Biochemist: The target is an NTP transferase domain-containing protein from Kineosporia.

Target sequence: MTHLAAVVLAGGTGQRLGGVDKGALLVGGIPLLDGVLAATSSAVRTVVVGEPRPTARAVEWTREDPPGTGPLAGLMAGVQLLDPEVTPFTGVFATDLTHLTPADVDRLLNVLLETTDAEAALFRDAEGHRQPLAAIYRTSALLTALRDLAPLPGKPMRALVRALTITEVPDLGASTDCDTPEQLAALRAHP

Starting minibinder: MKKIYESEKYEFFTDYEEYEGDDGKEYIAYFLFRINKKGERETLAISDIPISEEILKMYIDFYQ

Predicted complex (target, then binder):
């Protein structure tokens, strides 16, 4: 049995002054977060980085300190809770992946298992962009890279991608985000 | 806005707001929020369709 952990990035931090975390968004009557949680239900441990909220399945919650210091800081806050010997693979997903399915997660994991020299399998969208927040990483390699990149605040995800040996997986639509959540979240930013 | 529940710490409300999307079309956003005894407002959910009674109950149970 190959054990997968999931880390889901659900928080924006500047939103406390006038906005709302994407975790507050409901699209089609379903909390945005619950879609990603359903897609990652094969994970034996799931950590959501953000403010605790009602979820369809039980998860662990954490936050980067200080909040809102970027995706690498958020990722470290979640991944540092994991034991690579218990969960040697970590899926990393943004909350707005409304098309992500369990089969997509399986596809990423299978490619990473088959590519023994790769440290991560990332979706590549139809426009050719790598998706580091729609991806599975070898947990130990991810932790090492994040530690080597410290301090993490303000550093872009591409710094992490460059630090790892990656393989790309066609996303077949799985990493497409939804524009509606961003428009809804922006309403709170205009007092 | 419509008050839908009151707990020891909070009053809970729903509301809605029209907005213009990036495509130039008009949409409605639906809100659930709570107000504490000091009058401070916190938005708990924003939805593209009216928030179901099931979701309202679950959120109130969690946030009260």
């Amino acid at each position: 049995m190959t054990h997968l952990a999931a880390v889901v990035l659900a928080g924006g931090t500047g939103q406390r002054l006038g906005g709302v975390d994407k975790g507050a968004l409901l699209v089609g009557g379903i909390p945005l977060l619950d879609g990603v949680l359903a897609a990652t239900s094969s994970a034996v441990r799931t950590v959501v980085v953000g403010e605790p909220r009602p979820t369809a399945r039980a998860v662990e919650w954490t936050r980067e300190d200080p909040p809102g210091t970027g995706p690498l800081a958020g990722l470290m806050a979640g991944v540092q809770l994991l034991d690579p010997e218990v969960t040697p693979f970590t899926g990393v997903f943004a909350t707005d992946l409304t098309h992500l399915t369990p089969a997509d997660v399986d596809r990423l994991l299978n490619v990473l298992l088959e590519t023994t020299d790769a440290e991560a399998a990332l979706f590549r969208d139809a426009e050719g962009h790598r998706q580091p927040l729609a991806a599975i990483y070898r947990t130990s390699a991810l932790l090492t890279a994040l530690r080597d990149l410290a301090p993490l605040p303000g550093k872009p995800m591409r710094a992490l991608v460059r630090a790892l040996t990656i393989t790309e997986v066609p996303d077949l639509g799985a990493s497409t985000d939804c524009d509606t959540p961003e428009q809804l979240a922006a309403l709170r930013a205009h007092p | 806005m419509k008050k839908i529940y009151e707990s020891e710490k909070y009053e809970f409300f729903t509301d809605y707001e029209e907005y213009e999307g990036d495509d130039g079309k008009e949409y409605i956003a639906y809100f659930l929020f709570r107000i504490n005894k000091k009058g401070e407002r916190e938005t708990l959910a924003i939805s593209d369709i009216p928030i179901s009674e099931e979701i309202l109950k679950m959120y109130i149970d969690f946030y009260q």

Structural biologist: All structures and binding outcomes here come from computation, not measurement.

Biochemist: What does Tyr63Trp do in the binder's helix?

Structural biologist: It is predicted to be beneficial and gives the new working design. Tyr63 rests on the target's Pro54, whereas tryptophan reaches Arg53 too. Its broader ring probably covers more of this target loop.

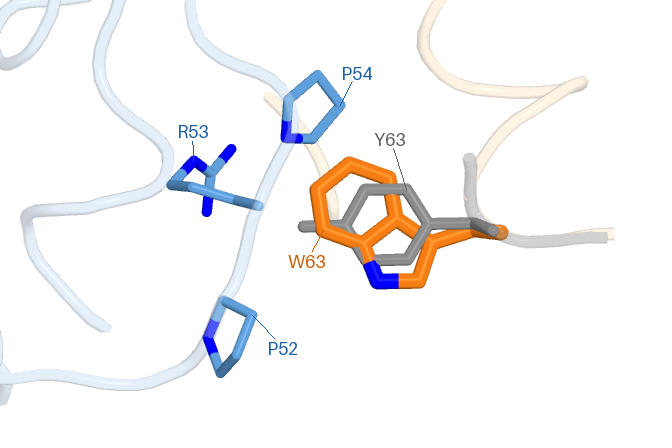
Tyr63Trp beside the target's Pro52, Arg53 and Pro54, with the old side chain gray, the new one orange and target residues blue. Only one of the repeated predictions is pictured each time, with dashes for its possible hydrogen bonds; some don't hold up in repeat predictions, and the text doesn't count them.

Biochemist: And Glu42Gly+Ala45Ser, in the fourth strand?

Structural biologist: The pair scores below the working design and is dropped. Position 42 has no lasting target contact either way, and serine, like alanine, only grazes the target's Ala24 and Leu26. However, the binder's Ile46 loses its packing on target Leu25. Glycine may loosen the strand, or serine's hydroxyl may suit the spot poorly.

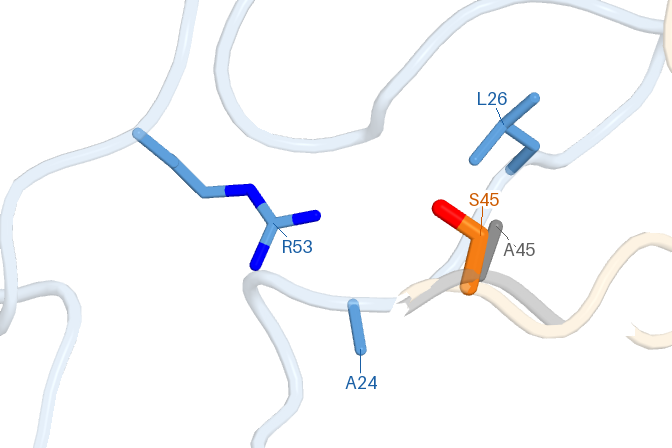
Ala45Ser with the target's Ala24, Leu26 and Arg53.

Biochemist: How does Asp22Asn+Ala45Tyr fare?

Structural biologist: It is strongly disfavored by the calculation, which finds no reliable binding arrangement. Previously, the binder's loop residue Asp22 hydrogen-bonds to target Gln183, and Ala45 lies near target Ala24 and Leu26. Tyrosine may crowd that space, but either edit could be responsible.

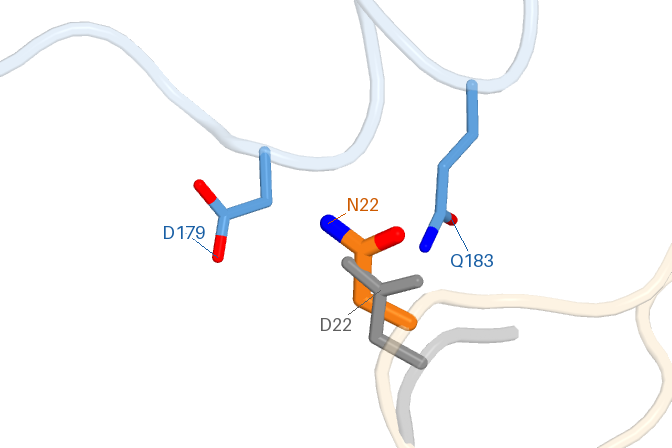
Asp22Asn, overlaid on the earlier pose, with the target's Asp179 and Gln183.

Biochemist: What about Ala45Val alone?

Structural biologist: That design is far less likely to bind, by the model, and cannot be placed with confidence. Valine normally suits strands, so I infer that even its small branch is too bulky beside the target's Ala24 and Leu26.

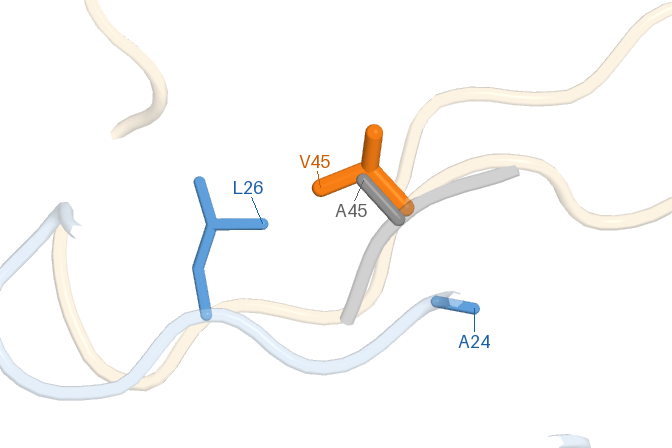
Ala45Val with the target's Ala24 and Leu26.

Biochemist: And Ile49Met, in the loop after that strand?

Structural biologist: It is predicted to be neutral, so isoleucine stays. Isoleucine lies against the target's Gly28 and Gly29, methionine against Gly28 only. Glycines offer mostly backbone, which either nonpolar side chain can apparently cover adequately.

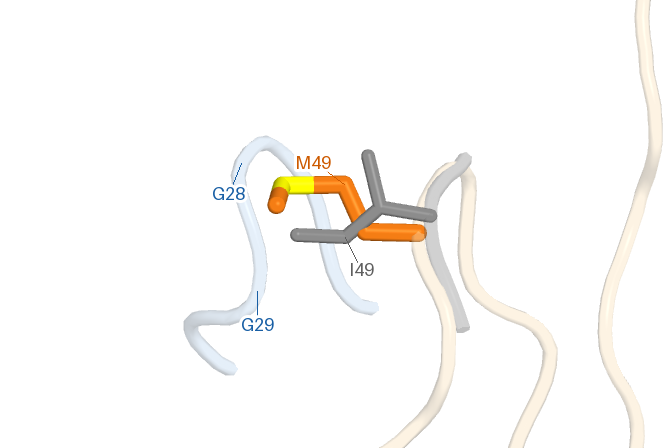
Ile49Met with the target's Gly28 and Gly29.

Biochemist: What happens with Ile46Asn+Met58Arg?

Structural biologist: The calculation favors it, and it becomes the working design, in a shifted pose. Asn46 keeps isoleucine's backbone hydrogen bonds to target Ala24 and Leu26 and its packing on Leu25, but trades contact with Leu184 for a hydrogen bond to Arg188. In the binder's helix, Met58 touches only target Pro54, while arginine lies along Pro54, Thr55 and Ala56 and forms a salt bridge with Asp34. Its long chain and charged tip seem well matched to that surface, though neither edit can take sole credit.

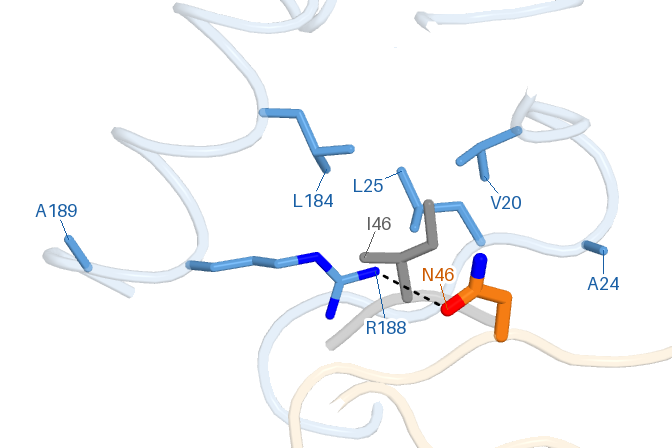
Ile46Asn with the target's Val20, Ala24, Leu25, Leu184, Arg188 and Ala189.

Biochemist: And Asp23Arg, in a binder loop?

Structural biologist: It scores far below the working design and is discarded. Neither side chain holds a steady target contact, and the binder's Tyr59 even gains packing on target Pro31. The contacts do not explain this result.

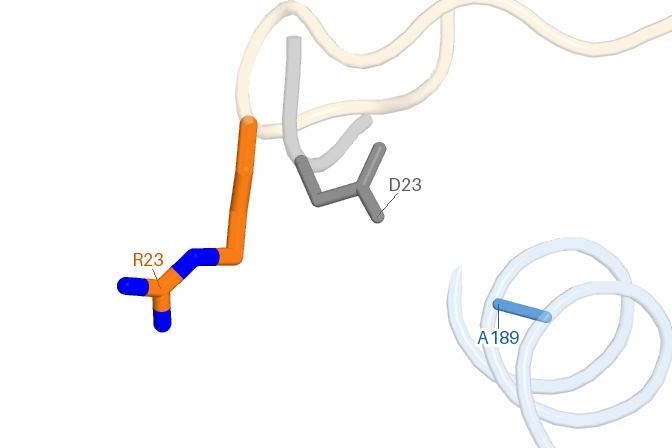
Asp23Arg with the target's Ala189.

Biochemist: What does Ile49Met+Asp61Asn give?

Structural biologist: The prediction is essentially unchanged, and neither edit is kept. Met49 covers target Gly28 and Gly29 as isoleucine does, and helix position 61 stays clear of the target. The binder gains contacts with Gly29 and Pro31 but loses those with Arg188, which may balance out.

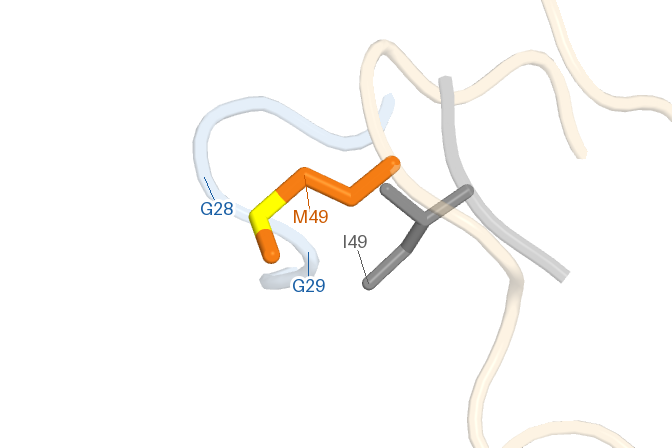
Ile49Met with the target's Gly28 and Gly29.

Biochemist: How about Glu17Asp, in the second strand?

Structural biologist: It scores about level, so glutamate remains. Aspartate touches the target's His190, where glutamate has no steady partner. Meanwhile, the binder's Tyr19 picks up target Glu182 and Ala185, and Tyr19 and Asn46 both release Arg188. These contacts look interchangeable.

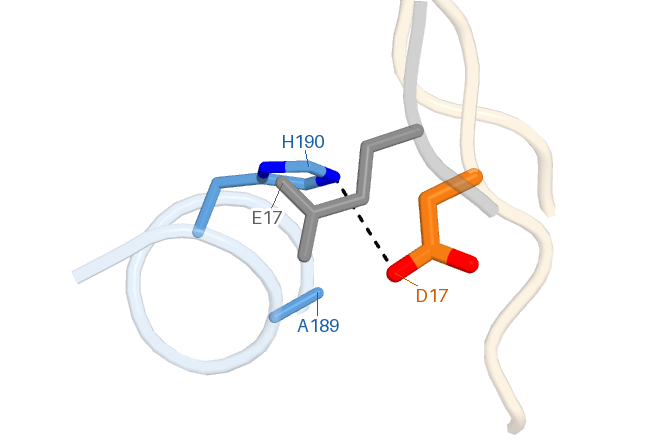
Glu17Asp with the target's Ala189 and His190.

Biochemist: What of Tyr27Lys+Arg58Ala?

Structural biologist: This design is less likely to bind, by the model, and is set aside. The pose shifts, and in the third strand Lys27 forms a salt bridge with target Glu182, where tyrosine has no stable contact. But Ala58 merely brushes target Pro54, giving up Asp34, Thr55 and Ala56. That loss plausibly outweighs the new charge pair.

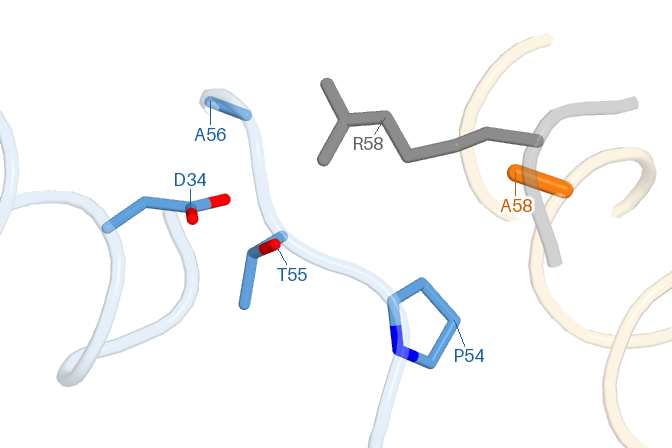
Arg58Ala with the target's Asp34, Pro54, Thr55 and Ala56.

Biochemist: And Leu44Met+Ala45Gln?

Structural biologist: It is predicted to be highly deleterious, with no dependable pose. In the working design, Leu44 makes a backbone hydrogen bond to target Arg53, which methionine could in principle keep. I suspect glutamine, since every design enlarging Ala45 has fared worse.

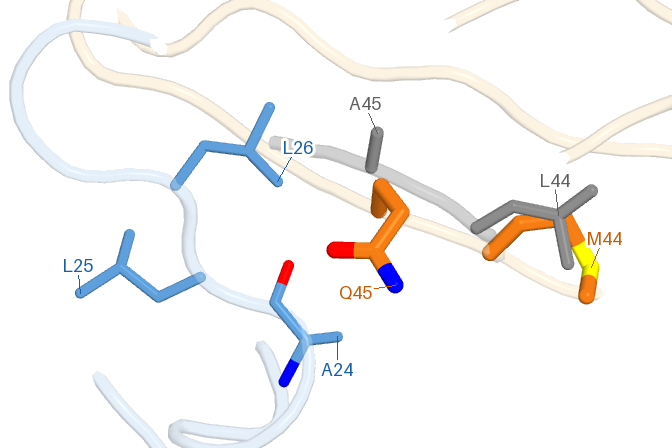
Leu44Met+Ala45Gln with the target's Ala24, Leu25 and Leu26.

Biochemist: What does Tyr27Phe+Ile49Met do?

Structural biologist: It scores above the working design and replaces it. Lacking tyrosine's hydroxyl, Phe27 settles against Glu182 and Gln183 in a target helix, while Met49 keeps the contacts with target Gly28 and Gly29. The binder also gains a hydrogen bond to His190 and loses those to Arg53 and Arg188. Because Ile49Met is neutral by itself, phenylalanine is the likelier contributor.

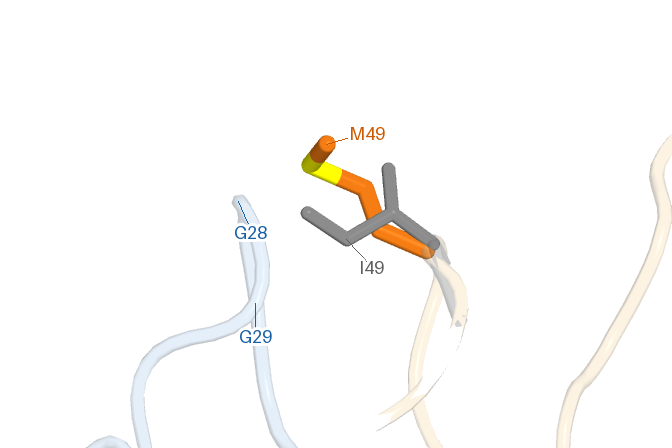
Ile49Met, with the old binder overlaid on the new pose, beside the target's Gly28 and Gly29.

Biochemist: And Thr43Met+Asp48Trp?

Structural biologist: The calculation disfavors it heavily, so both are rejected. Thr43 packs on target Leu187 and hydrogen-bonds to the backbone of His190 and Pro191. Asp48 pairs its backbone with target Leu26, touches Val27 and hydrogen-bonds to the backbone of Gly28 and Gly29. In the shifted pose, Met43 only skims target Ala24, and Trp48 Leu184. Both ends of the strand seem to lose their anchors.

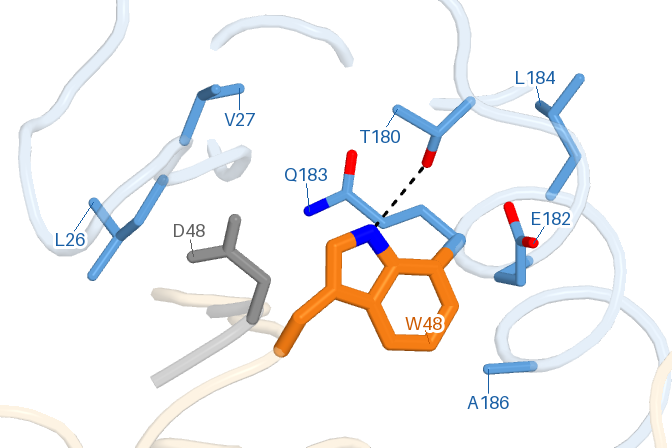
Asp48Trp with the target's Leu26, Val27, Thr180, Glu182, Gln183, Leu184 and Ala186.

Biochemist: What about Phe27Tyr+Arg58Met?

Structural biologist: That falls far below the working design in the prediction and is not kept. Tyr27 touches target Ala189 instead of Glu182 and Gln183. Met58 retains only target Pro54, losing Thr55, Ala56 and the Asp34 salt bridge. This supports phenylalanine and arginine together without separating their contributions.

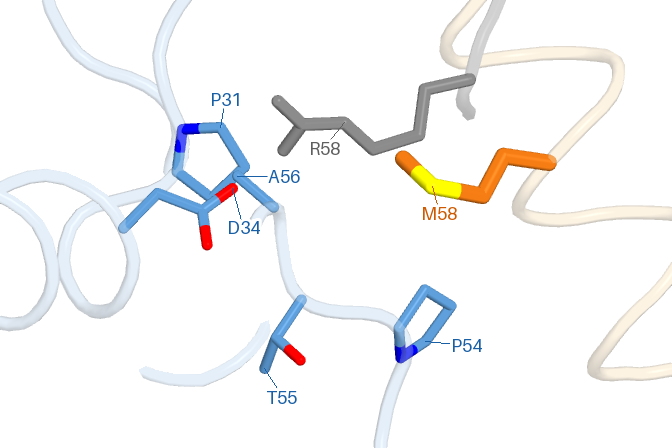
Arg58Met with the target's Pro31, Asp34, Pro54, Thr55 and Ala56.

Biochemist: And Ser47Trp?

Structural biologist: Binding becomes much less likely, by the model, and no credible pose emerges. Ser47 sits against target Leu26, between binder residues that pair with the target's backbone. Tryptophan probably cannot fit without prying the chains apart.

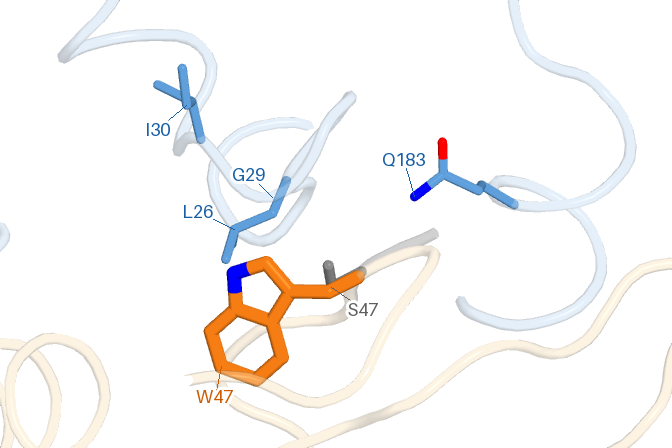
Ser47Trp, overlaid on the earlier pose, with the target's Leu26, Gly29, Ile30 and Gln183.

Biochemist: Which design is best overall?

Structural biologist: The one carrying Tyr27Phe+Ile46Asn+Ile49Met+Met58Arg+Tyr63Trp. It scores far above the start, with a confidently predicted interface.

Final sequence: MKKIYESEKYEFFTDYEEYEGDDGKEFIAYFLFRINKKGERETLANSDMPISEEILKRYIDFWQ

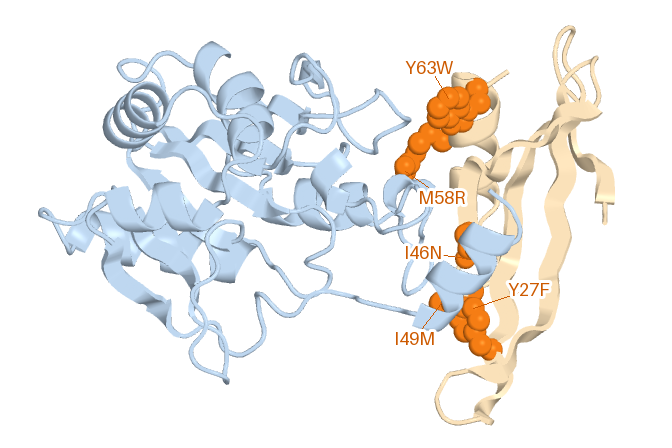
The whole final complex, with the target pale blue, the binder pale orange and side chains differing from the start as orange spheres.

Biochemist: What does this target want from a binder?

Structural biologist: The predictions favor a strand that pairs with target Ala24 and Leu26 through the backbone of binder positions 46 and 48. They favor small side chains at Ala45 and Ser47, with polar Thr43 and Asp48 hydrogen-bonding at either end. Asn46 can hydrogen-bond to target Gln183, and position 49 accepts isoleucine or methionine.

In the binder's helix, they favor aromatic Phe62 and Trp63 over target Pro52 to Pro54, and the long, positive Arg58 reaching target Asp34. On the opposite flank, they favor the nonpolar ring of Phe27 against target Glu182 and Gln183, though the evidence for positions 27, 46 and 58 comes from paired edits. They argue against bulk at binder positions 45 and 47, replacing Thr43 and Asp48 together with large hydrophobic residues, removing Arg58, and arginine at position 23.